4a-hydroxytetrahydrobiopterin dehydratase, a bacterial enzyme (possibly one domain of it), is the target here, and the binder is a nanobody.

Target: MEVIPIEQLENYLADMKHWFIEGSSITKNYVFPNFKDAISFVNKIADLAEKENHHPDIKIFNYRNVTISLSTHSAGGVTEKDINFAKSVDSLY
Starting binder, the first reference: QVQLVESGGGLVQAGASLRLSCAASGSFNILGNQVYGWYRQAPGKQRELVAAIQILLGKTNYADSVKGRFTISRDRAKNMVYLQMNSLKPEDTAVYYCNFSQIVGFKTQESWGQGTQVTVSS

Predicted structure:
């Protein structure tokens, strides 16, 4: 699985408004009404990650904020697998 | 709902600079993830992303065609977003639209401005 060239990555992100490039990753941030809703969302992401055998970095901060970060560590950057996972995350609702 | 008003467009010669402004007002989810974007549409073409900025964390995305020439920035206190356009080319000629997107729960709420014309003569 090859790292997506930066130009192609930017084209993908034009249609994925809340995903941003950060270093060698793409990230999306969520804000929930409370801690339990943030945890519930993280559990949905965990189910998706196990199903797709692809695991994002997940950060909960300020008790109700969640950041999902995606990269393919073995490739050293963002691959098509990360884009597909991001689209699956966007489709959860 | 958030309303957007763009300004700063005009007619300029190639190589010139312009600064677009987008003023936002209305009902903001101050705890939500808020993203502004500048999009452009030239005659006969599809609307395309130019630049986007995430308000909370300041992250930015740029189209490859404008990287190094355009800069998106924000003034959180004033609910203003700017697009500094340097080294303008005839290919940058388009109507430029401000977009606002916020996530409330799991739903996206989106607003568009009416657009401002930028014309770059050779």
């Amino acid at each position: 699985m090859e790292v997506i060239p930066i130009e192609q990555l930017e084209n993908y992100l034009a249609d994925m408004k809340h995903w941003f490039i950060e270093g060698s990753s793409i990230t999306k941030n969520y804000v929930f009404p409370n801690f339990k809703d943030a945890i519930s969302f993280v559990n949905k992401i965990a189910d998706l990650a196990e199903k797709e055998n692809h695991h994002p970095d997940i950060k909960i901060f300020n008790y109700r904020n969640v950041t999902i970060s995606l990269s393919t560590h073995s490739a050293g950057g963002v691959t098509e697998k990360d884009i597909n996972f991001a689209k699956s995350v966007d489709s959860l609702y | 709902q958030v309303q957007l008003v763009e300004s700063g467009g005009g007619l300029v010669q190639a190589g010139a600079s312009l600064r677009l402004s987008c003023a936002a007002s209305g009902s903001f989810n101050i705890l939500g993830n808020q993203v502004y974007g500048w999009y452009r549409q030239a005659p006969g073409k599809q609307r395309e992303l130019v630049a986007a900025i995430q308000i909370l964390l300041g992250k930015t995305n740029y189209a490859d065609s404008v990287k190094g020439r355009f800069t998106i920035s924000r003034d959180r206190a004033k609910n203003m977003v700017y697009l500094q356009m340097n080294s303008l080319k005839p290919e940058d000629t388009a109507v430029y639209y401000c977009n606002f997107s916020q996530i409330v729960g799991f739903k996206t709420q989106e607003s568009w401005g009416q657009g401002t014309q930028v014309t770059v003569s050779s």

Every structure and every effect described below is computed rather than measured: likely, but not verified by experiment. Residues are numbered sequentially along each chain, not by an antibody scheme. "The reference" is always the best design so far.

Trial 1: V35->E/I103->Q

V35->E/I103->Q seems to diminish affinity, and by a large margin. In the reference, V35 in CDR1 rests against the target's H18 and F20, while I103 in CDR3 also lies against H18. With both edits in place, the model finds no reliable way for the two proteins to bind, so there are no new contacts to compare. A likely reason is that a charged and a polar side chain replace two hydrophobic ones beside largely aromatic neighbors. The trial can't say which edit does more harm. The reference is unchanged.

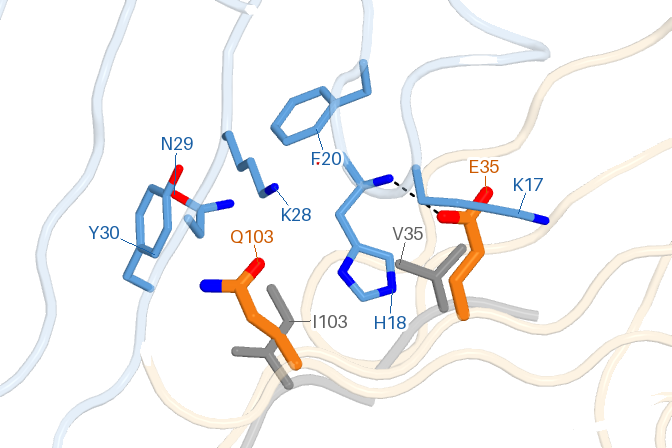
Close-up of V35->E/I103->Q, with the old side chains in gray, the new ones in orange and target residues including H18, F20 and Y30 in blue. Throughout, dashed lines are the polar contacts of just the one model drawn; some don't hold up in repeat predictions, and the text doesn't count them.

Trial 2: K59->D

K59->D likely makes the binder, relative to the reference, a much looser binder. K59 sits in CDR2, where its positive charge forms a salt bridge with the target's E22. It also hydrogen-bonds to T27 and lies along F20. Aspartate reverses the charge, and the predicted complex loses its defined arrangement. The probable cause is that a negative side chain would face the negative E22, turning attraction into repulsion. K59 stays.

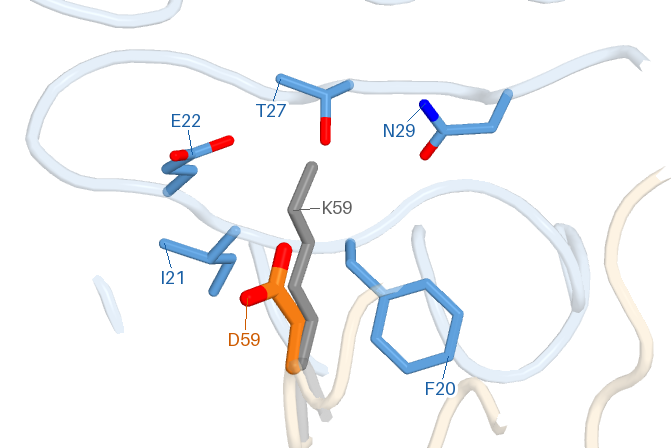
Close-up of K59->D, laid onto the earlier design's pose, with the target's F20, E22 and T27.

Trial 3: I103->L

Annotation for I103->L: predicted affinity-enhancing. In CDR3, I103 touches the target's H18. L103 keeps that contact and adds one with Y30, and nearby F106 of the binder now reaches Y30 as well. Leucine is as hydrophobic as isoleucine and the same size, but differently branched, so the gain probably comes from a shape that fits better between H18 and Y30. L103 is carried forward into the reference.

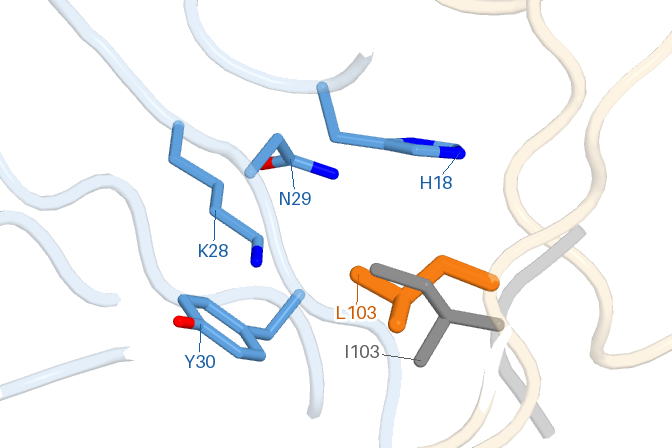
Close-up of I103->L, with the target's H18, K28, N29 and Y30.

Trial 4: V104->W/Q109->T

V104->W/Q109->T seems to enhance affinity. Both residues are in CDR3, and neither V104 nor Q109 holds a steady contact with the target beforehand. W104 now covers the target's V31, F32 and P33, while T109 still touches nothing steadily. Elsewhere, the backbone of G105 pairs with that of V31 and S101 meets K17, though F106 loses Y30. The broad aromatic surface of tryptophan probably helps on this hydrophobic stretch, but the edits came together, so the credit can't be assigned. Both join the reference.

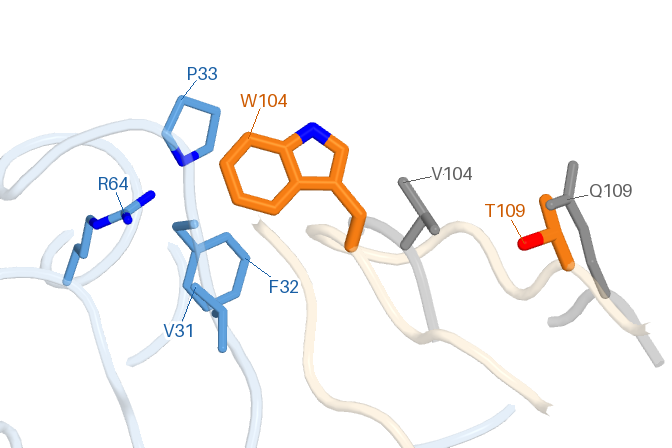
Close-up of V104->W/Q109->T, with the target's V31, F32, P33 and R64.

Trial 5: L57->W/W104->S

L57->W/W104->S likely makes the binder, relative to the reference, a far looser binder. L57, in CDR2, lies against the target's N29, and W104 covers V31, F32 and P33. After the edits, the model no longer settles on a binding arrangement. Tryptophan may be too bulky for position 57, or small, polar serine may leave the hydrophobic patch uncovered; the trial doesn't separate the two. L57 and W104 both remain.

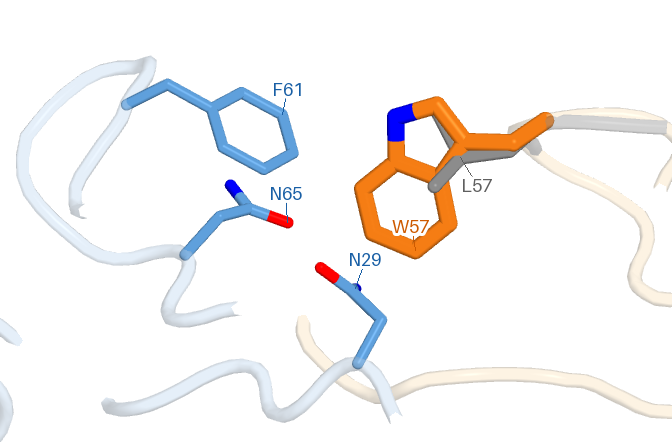
Close-up of L57->W, laid onto the earlier design's pose, with the target's N29, F61 and N65.

Trial 6: I53->M

Annotation for I53->M: predicted affinity-reducing. This CDR2 residue only grazes the target's F20, and methionine does the same. The visible changes lie elsewhere: the binder's N33 no longer rests against N29, nor S101 against K17. Methionine is longer and more flexible than isoleucine, which may disturb the loop, but the contacts explain the drop only in part. I53 is kept.

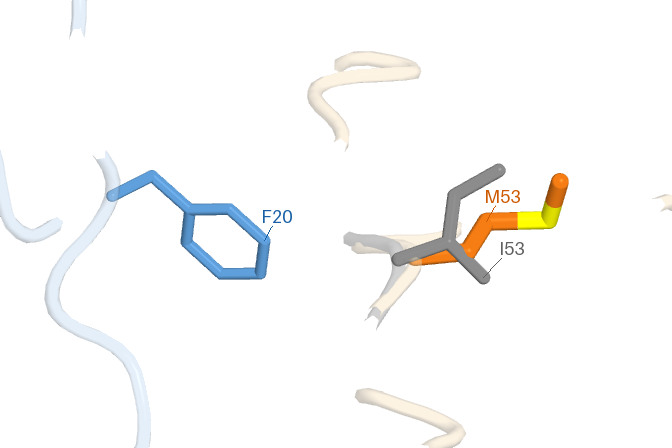
Close-up of I53->M, with the target's F20.

Trial 7: L103->V

L103->V seems to diminish affinity, again by a large margin. V103 still touches the target's H18 and Y30, just as L103 does, so the list of contacts at this position doesn't change. K59 loses its hydrogen bond to T27. Valine is smaller than leucine and probably fills the space between H18 and Y30 less well, though the size of the fall goes beyond what the contacts show. L103 remains in the reference.

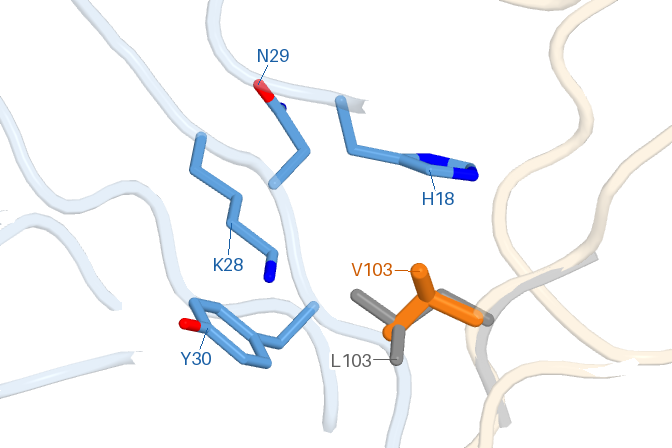
Close-up of L103->V, with the target's H18, K28, N29 and Y30.

Trial 8: N33->D

N33->D likely makes the binder, relative to the reference, a tighter binder. In CDR1, the side chain of N33 hydrogen-bonds to the backbone of the target's N29 and lies against that residue. D33 keeps its hold on N29 and adds a hydrogen bond to H18. The binder's L56 also reaches F61, and F106 meets Y30 again. Histidine can carry a positive charge, so aspartate's negative charge may suit H18 better than a neutral amide. D33 is carried forward.

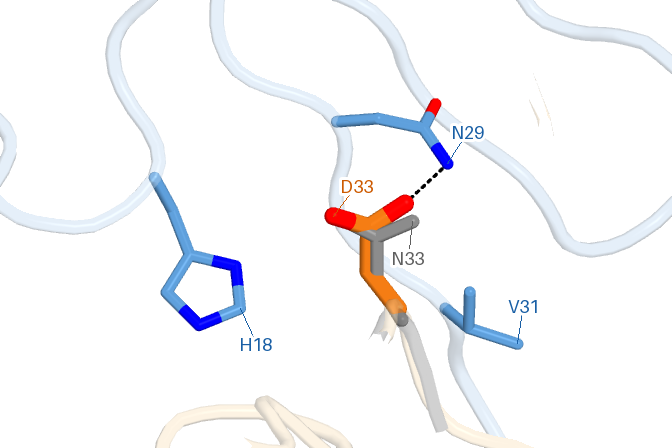
Close-up of N33->D, with the target's H18, N29 and V31.

Trial 9: Q54->I

Annotation for Q54->I: strongly affinity-reducing, as predicted. Q54 is in CDR2 and lies against the target's F20. I54 does too, yet the surroundings shift: Y39 loses its hydrogen bond to K17, L49 leaves A14 and A52 leaves F20. New contacts with N29, I6 and K28 don't compensate. Position 54 probably favors a polar side chain over a purely hydrophobic one, though the contacts don't fully account for so large a drop. Q54 stays.

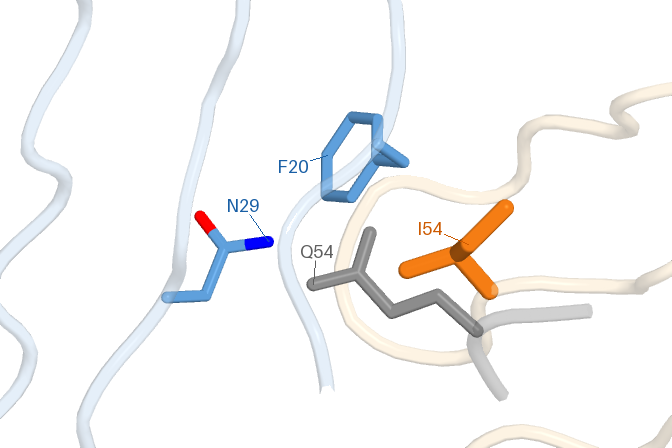
Close-up of Q54->I, with the target's F20 and N29.

Trial 10: L56->H

L56->H seems to leave affinity intact. L56, in CDR2, rests against the target's F61, whereas H56 has no steady contact. D33 now lies against H18 but gives up its hydrogen bond to N29, and K59 loses the one to T27. Since affinity is expected to hold, the contact between L56 and F61 probably contributes little. With nothing gained, L56 is kept.

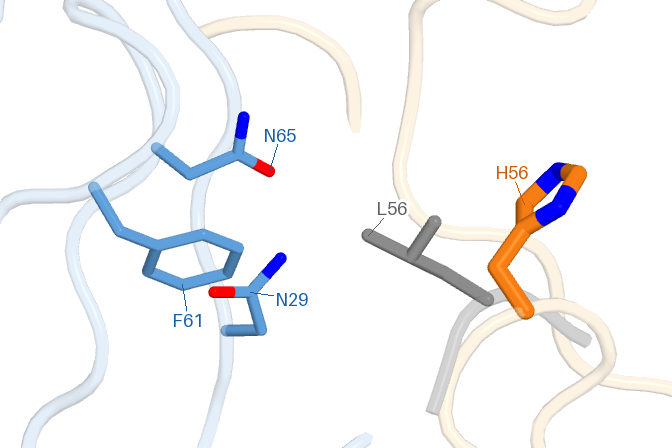
Close-up of L56->H, with the target's N29, F61 and N65.

Trial 11: T60->I

T60->I likely makes the binder, relative to the reference, neither tighter nor looser. T60, also in CDR2, just brushes the target's F20, and I60 has no steady contact at all. Small trades occur around it: N61 loses its hydrogen bond to the backbone of W19 but rests against I21, and the backbone of S101 gains a hydrogen bond to H18. This position probably lies at the edge of the interface, where side chains matter less. T60 stays in the reference.

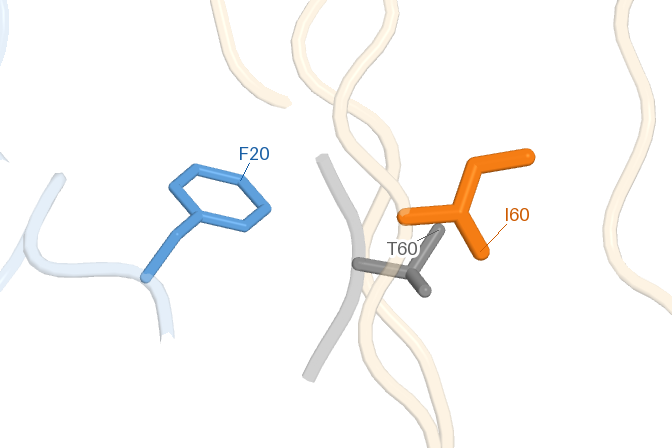
Close-up of T60->I, with the target's F20.

Trial 12: F106->M

Annotation for F106->M: predicted affinity-neutral. F106 in CDR3 sits among the target's Y30, F32, F41 and Y93. M106 gives up Y30, keeps the other three and adds L92. Methionine is also large and hydrophobic, which is probably why it can stand in for phenylalanine in this greasy pocket. F106 remains.

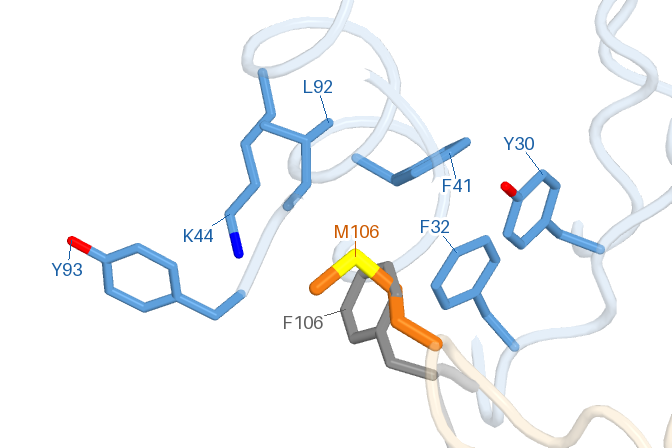
Close-up of F106->M, with the target's Y30, F32, F41, L92 and Y93.

Trial 13: D33->N/Q54->E

D33->N/Q54->E seems to diminish affinity greatly. N33 returns to its single hydrogen bond with the backbone of the target's N29 and loses the one to H18. E54 looks better connected than Q54, since it touches F20 and both touches and hydrogen-bonds to N29. Even so, the prediction falls sharply. Losing the negative charge beside H18 probably plays a part, but the edits came together and the share due to E54 is unknown. D33 and Q54 both stay.

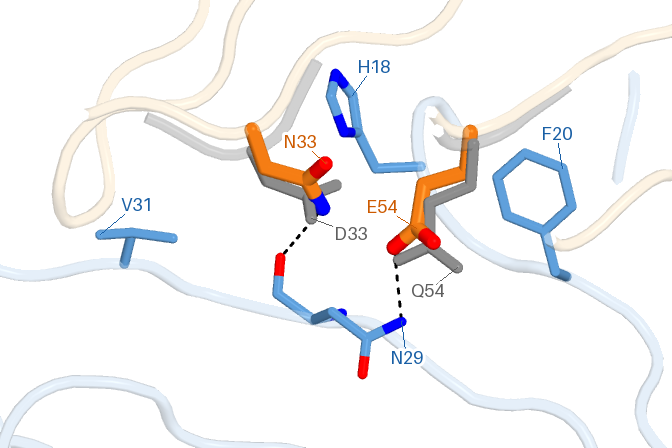
Close-up of D33->N/Q54->E, with the target's H18, F20, N29 and V31.

Trial 14: I53->L

I53->L likely makes the binder, relative to the reference, neither tighter nor looser. Like I53, L53 only skims the target's F20, and the one recorded loss is K59's hydrogen bond to T27. Leucine matches isoleucine in size and hydrophobicity, so the CDR2 loop probably accommodates it more easily than the longer methionine of trial 6. I53 is kept.

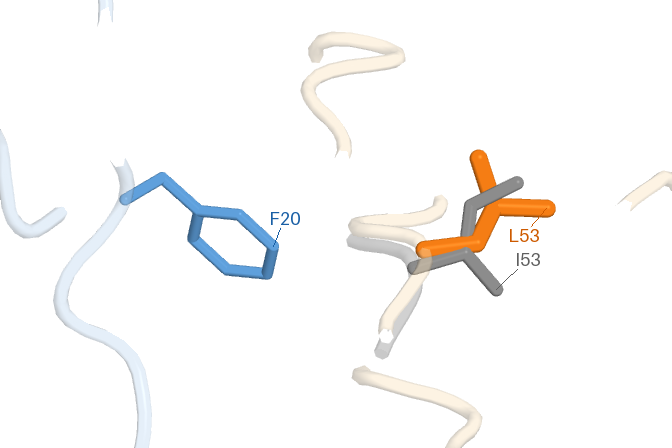
Close-up of I53->L, with the target's F20.

Trial 15: D33->G/L103->Y

Annotation for D33->G/L103->Y: predicted affinity-reducing. Glycine has no side chain, so the hydrogen bonds from D33 to the target's H18 and N29 disappear. Y103 leaves H18 but hydrogen-bonds to N29 and lies against N29, Y30 and V31. Meanwhile, Y39, N99 and S101 all lose contacts with K17. The new tyrosine contacts probably don't repay what is lost, though the trial can't divide the blame. The reference keeps D33 and L103.

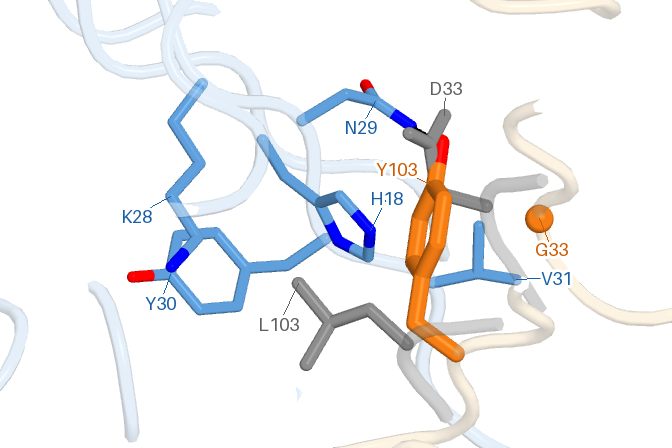
Close-up of D33->G/L103->Y, with the target's H18, N29, Y30 and V31.

Trial 16: W104->I

W104->I seems to leave affinity intact. This is surprising, because W104 covers the target's V31, F32 and P33, while I104 scarcely meets V31. Isoleucine is still hydrophobic, which may be enough here. The result also casts doubt on how much of the gain in trial 4 came from tryptophan. W104 stays, with no predicted advantage in replacing it.

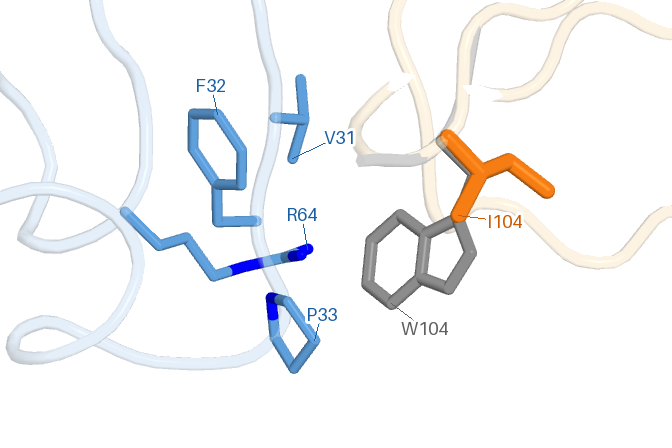
Close-up of W104->I, with the target's V31, F32, P33 and R64.

Trial 17: S101->D

S101->D likely makes the binder, relative to the reference, neither tighter nor looser. S101 in CDR3 touches the target's K17 and H18 and hydrogen-bonds to H18. D101 keeps the hydrogen bond and adds a salt bridge with K17, but Y39 loses its own hydrogen bond to K17. The binder's E110 already pairs with this lysine, so a second negative charge probably adds little. S101 remains.

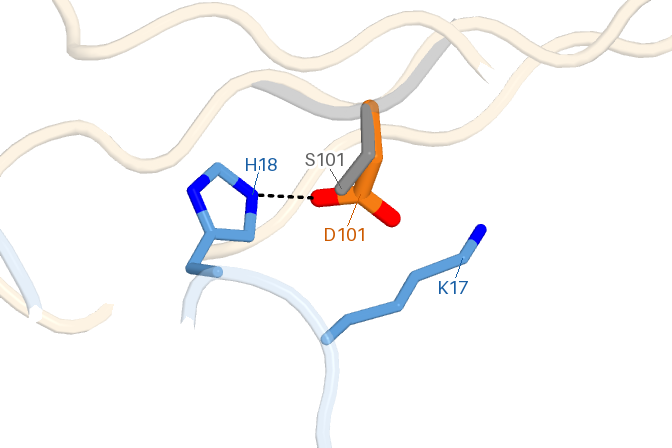
Close-up of S101->D, with the target's K17 and H18.

Trial 18: L103->M/F106->T

Annotation for L103->M/F106->T: predicted affinity-reducing. M103 keeps the target's H18 and Y30 and adds K28. T106 still touches Y30, F32, F41 and Y93, the same four residues as F106. Threonine is smaller and more polar, so it probably fills this hydrophobic pocket less well, whereas the methionine of trial 12 could. The effect of M103 can't be separated out. L103 and F106 stay.

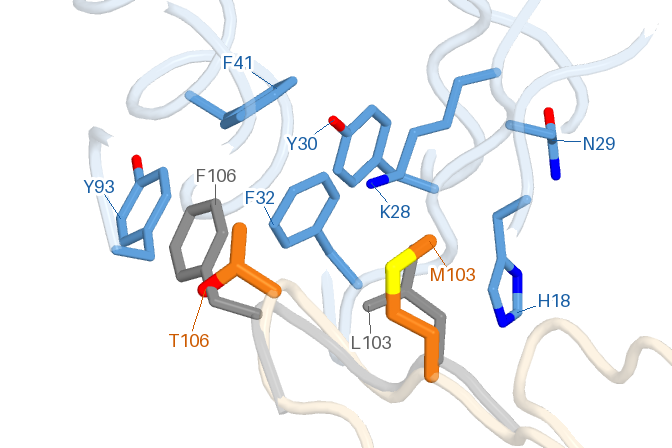
Close-up of L103->M/F106->T, with the target's H18, Y30, F32, F41 and Y93.

The best design

The best design is the one reached in trial 8. It carries N33->D, I103->L, V104->W and Q109->T, and is predicted to bind far more tightly than the starting binder.

Final binder: QVQLVESGGGLVQAGASLRLSCAASGSFNILGDQVYGWYRQAPGKQRELVAAIQILLGKTNYADSVKGRFTISRDRAKNMVYLQMNSLKPEDTAVYYCNFSQLWGFKTTESWGQGTQVTVSS

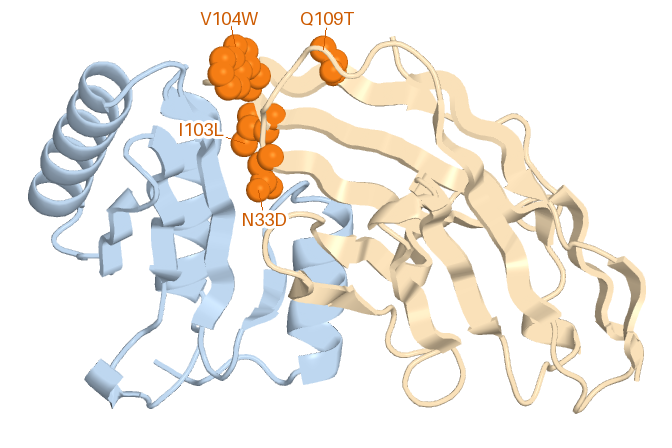
The whole final complex, with the target in pale blue, the binder in pale orange and the side chains that differ from the start as orange spheres.

What this target wants from a binder

The predictions favor a binder that combines a hydrophobic CDR3 with a few well-placed charges. Position 103 should carry leucine, set against the target's H18 and Y30: isoleucine and valine both do worse in single edits, and the glutamine, tyrosine and methionine variants fall too, though each came with another edit. Position 106 needs a large hydrophobic side chain among F32, F41 and Y93. Phenylalanine and methionine serve equally well, while threonine appears in a weaker pair. Position 104 accepts tryptophan or isoleucine; serine is doubtful.

Charge matters around the rim. Position 59 wants a positive side chain facing E22, and a negative one there is to be avoided. Position 33 favors aspartate, near H18 and N29. E110 pairs with K17, though it was never varied, and a further negative charge at 101 brings no expected benefit.

In CDR2, glutamine is the safest choice at 54, since isoleucine is predicted to be costly and glutamate appears in a failing pair. Position 53 takes isoleucine or leucine, but not methionine. Positions 56 and 60 tolerate change, which leaves them free for other design goals.

A broader lesson is that counting contacts isn't enough. Some edits keep or add contacts and still fare worse, while others lose them at no predicted cost.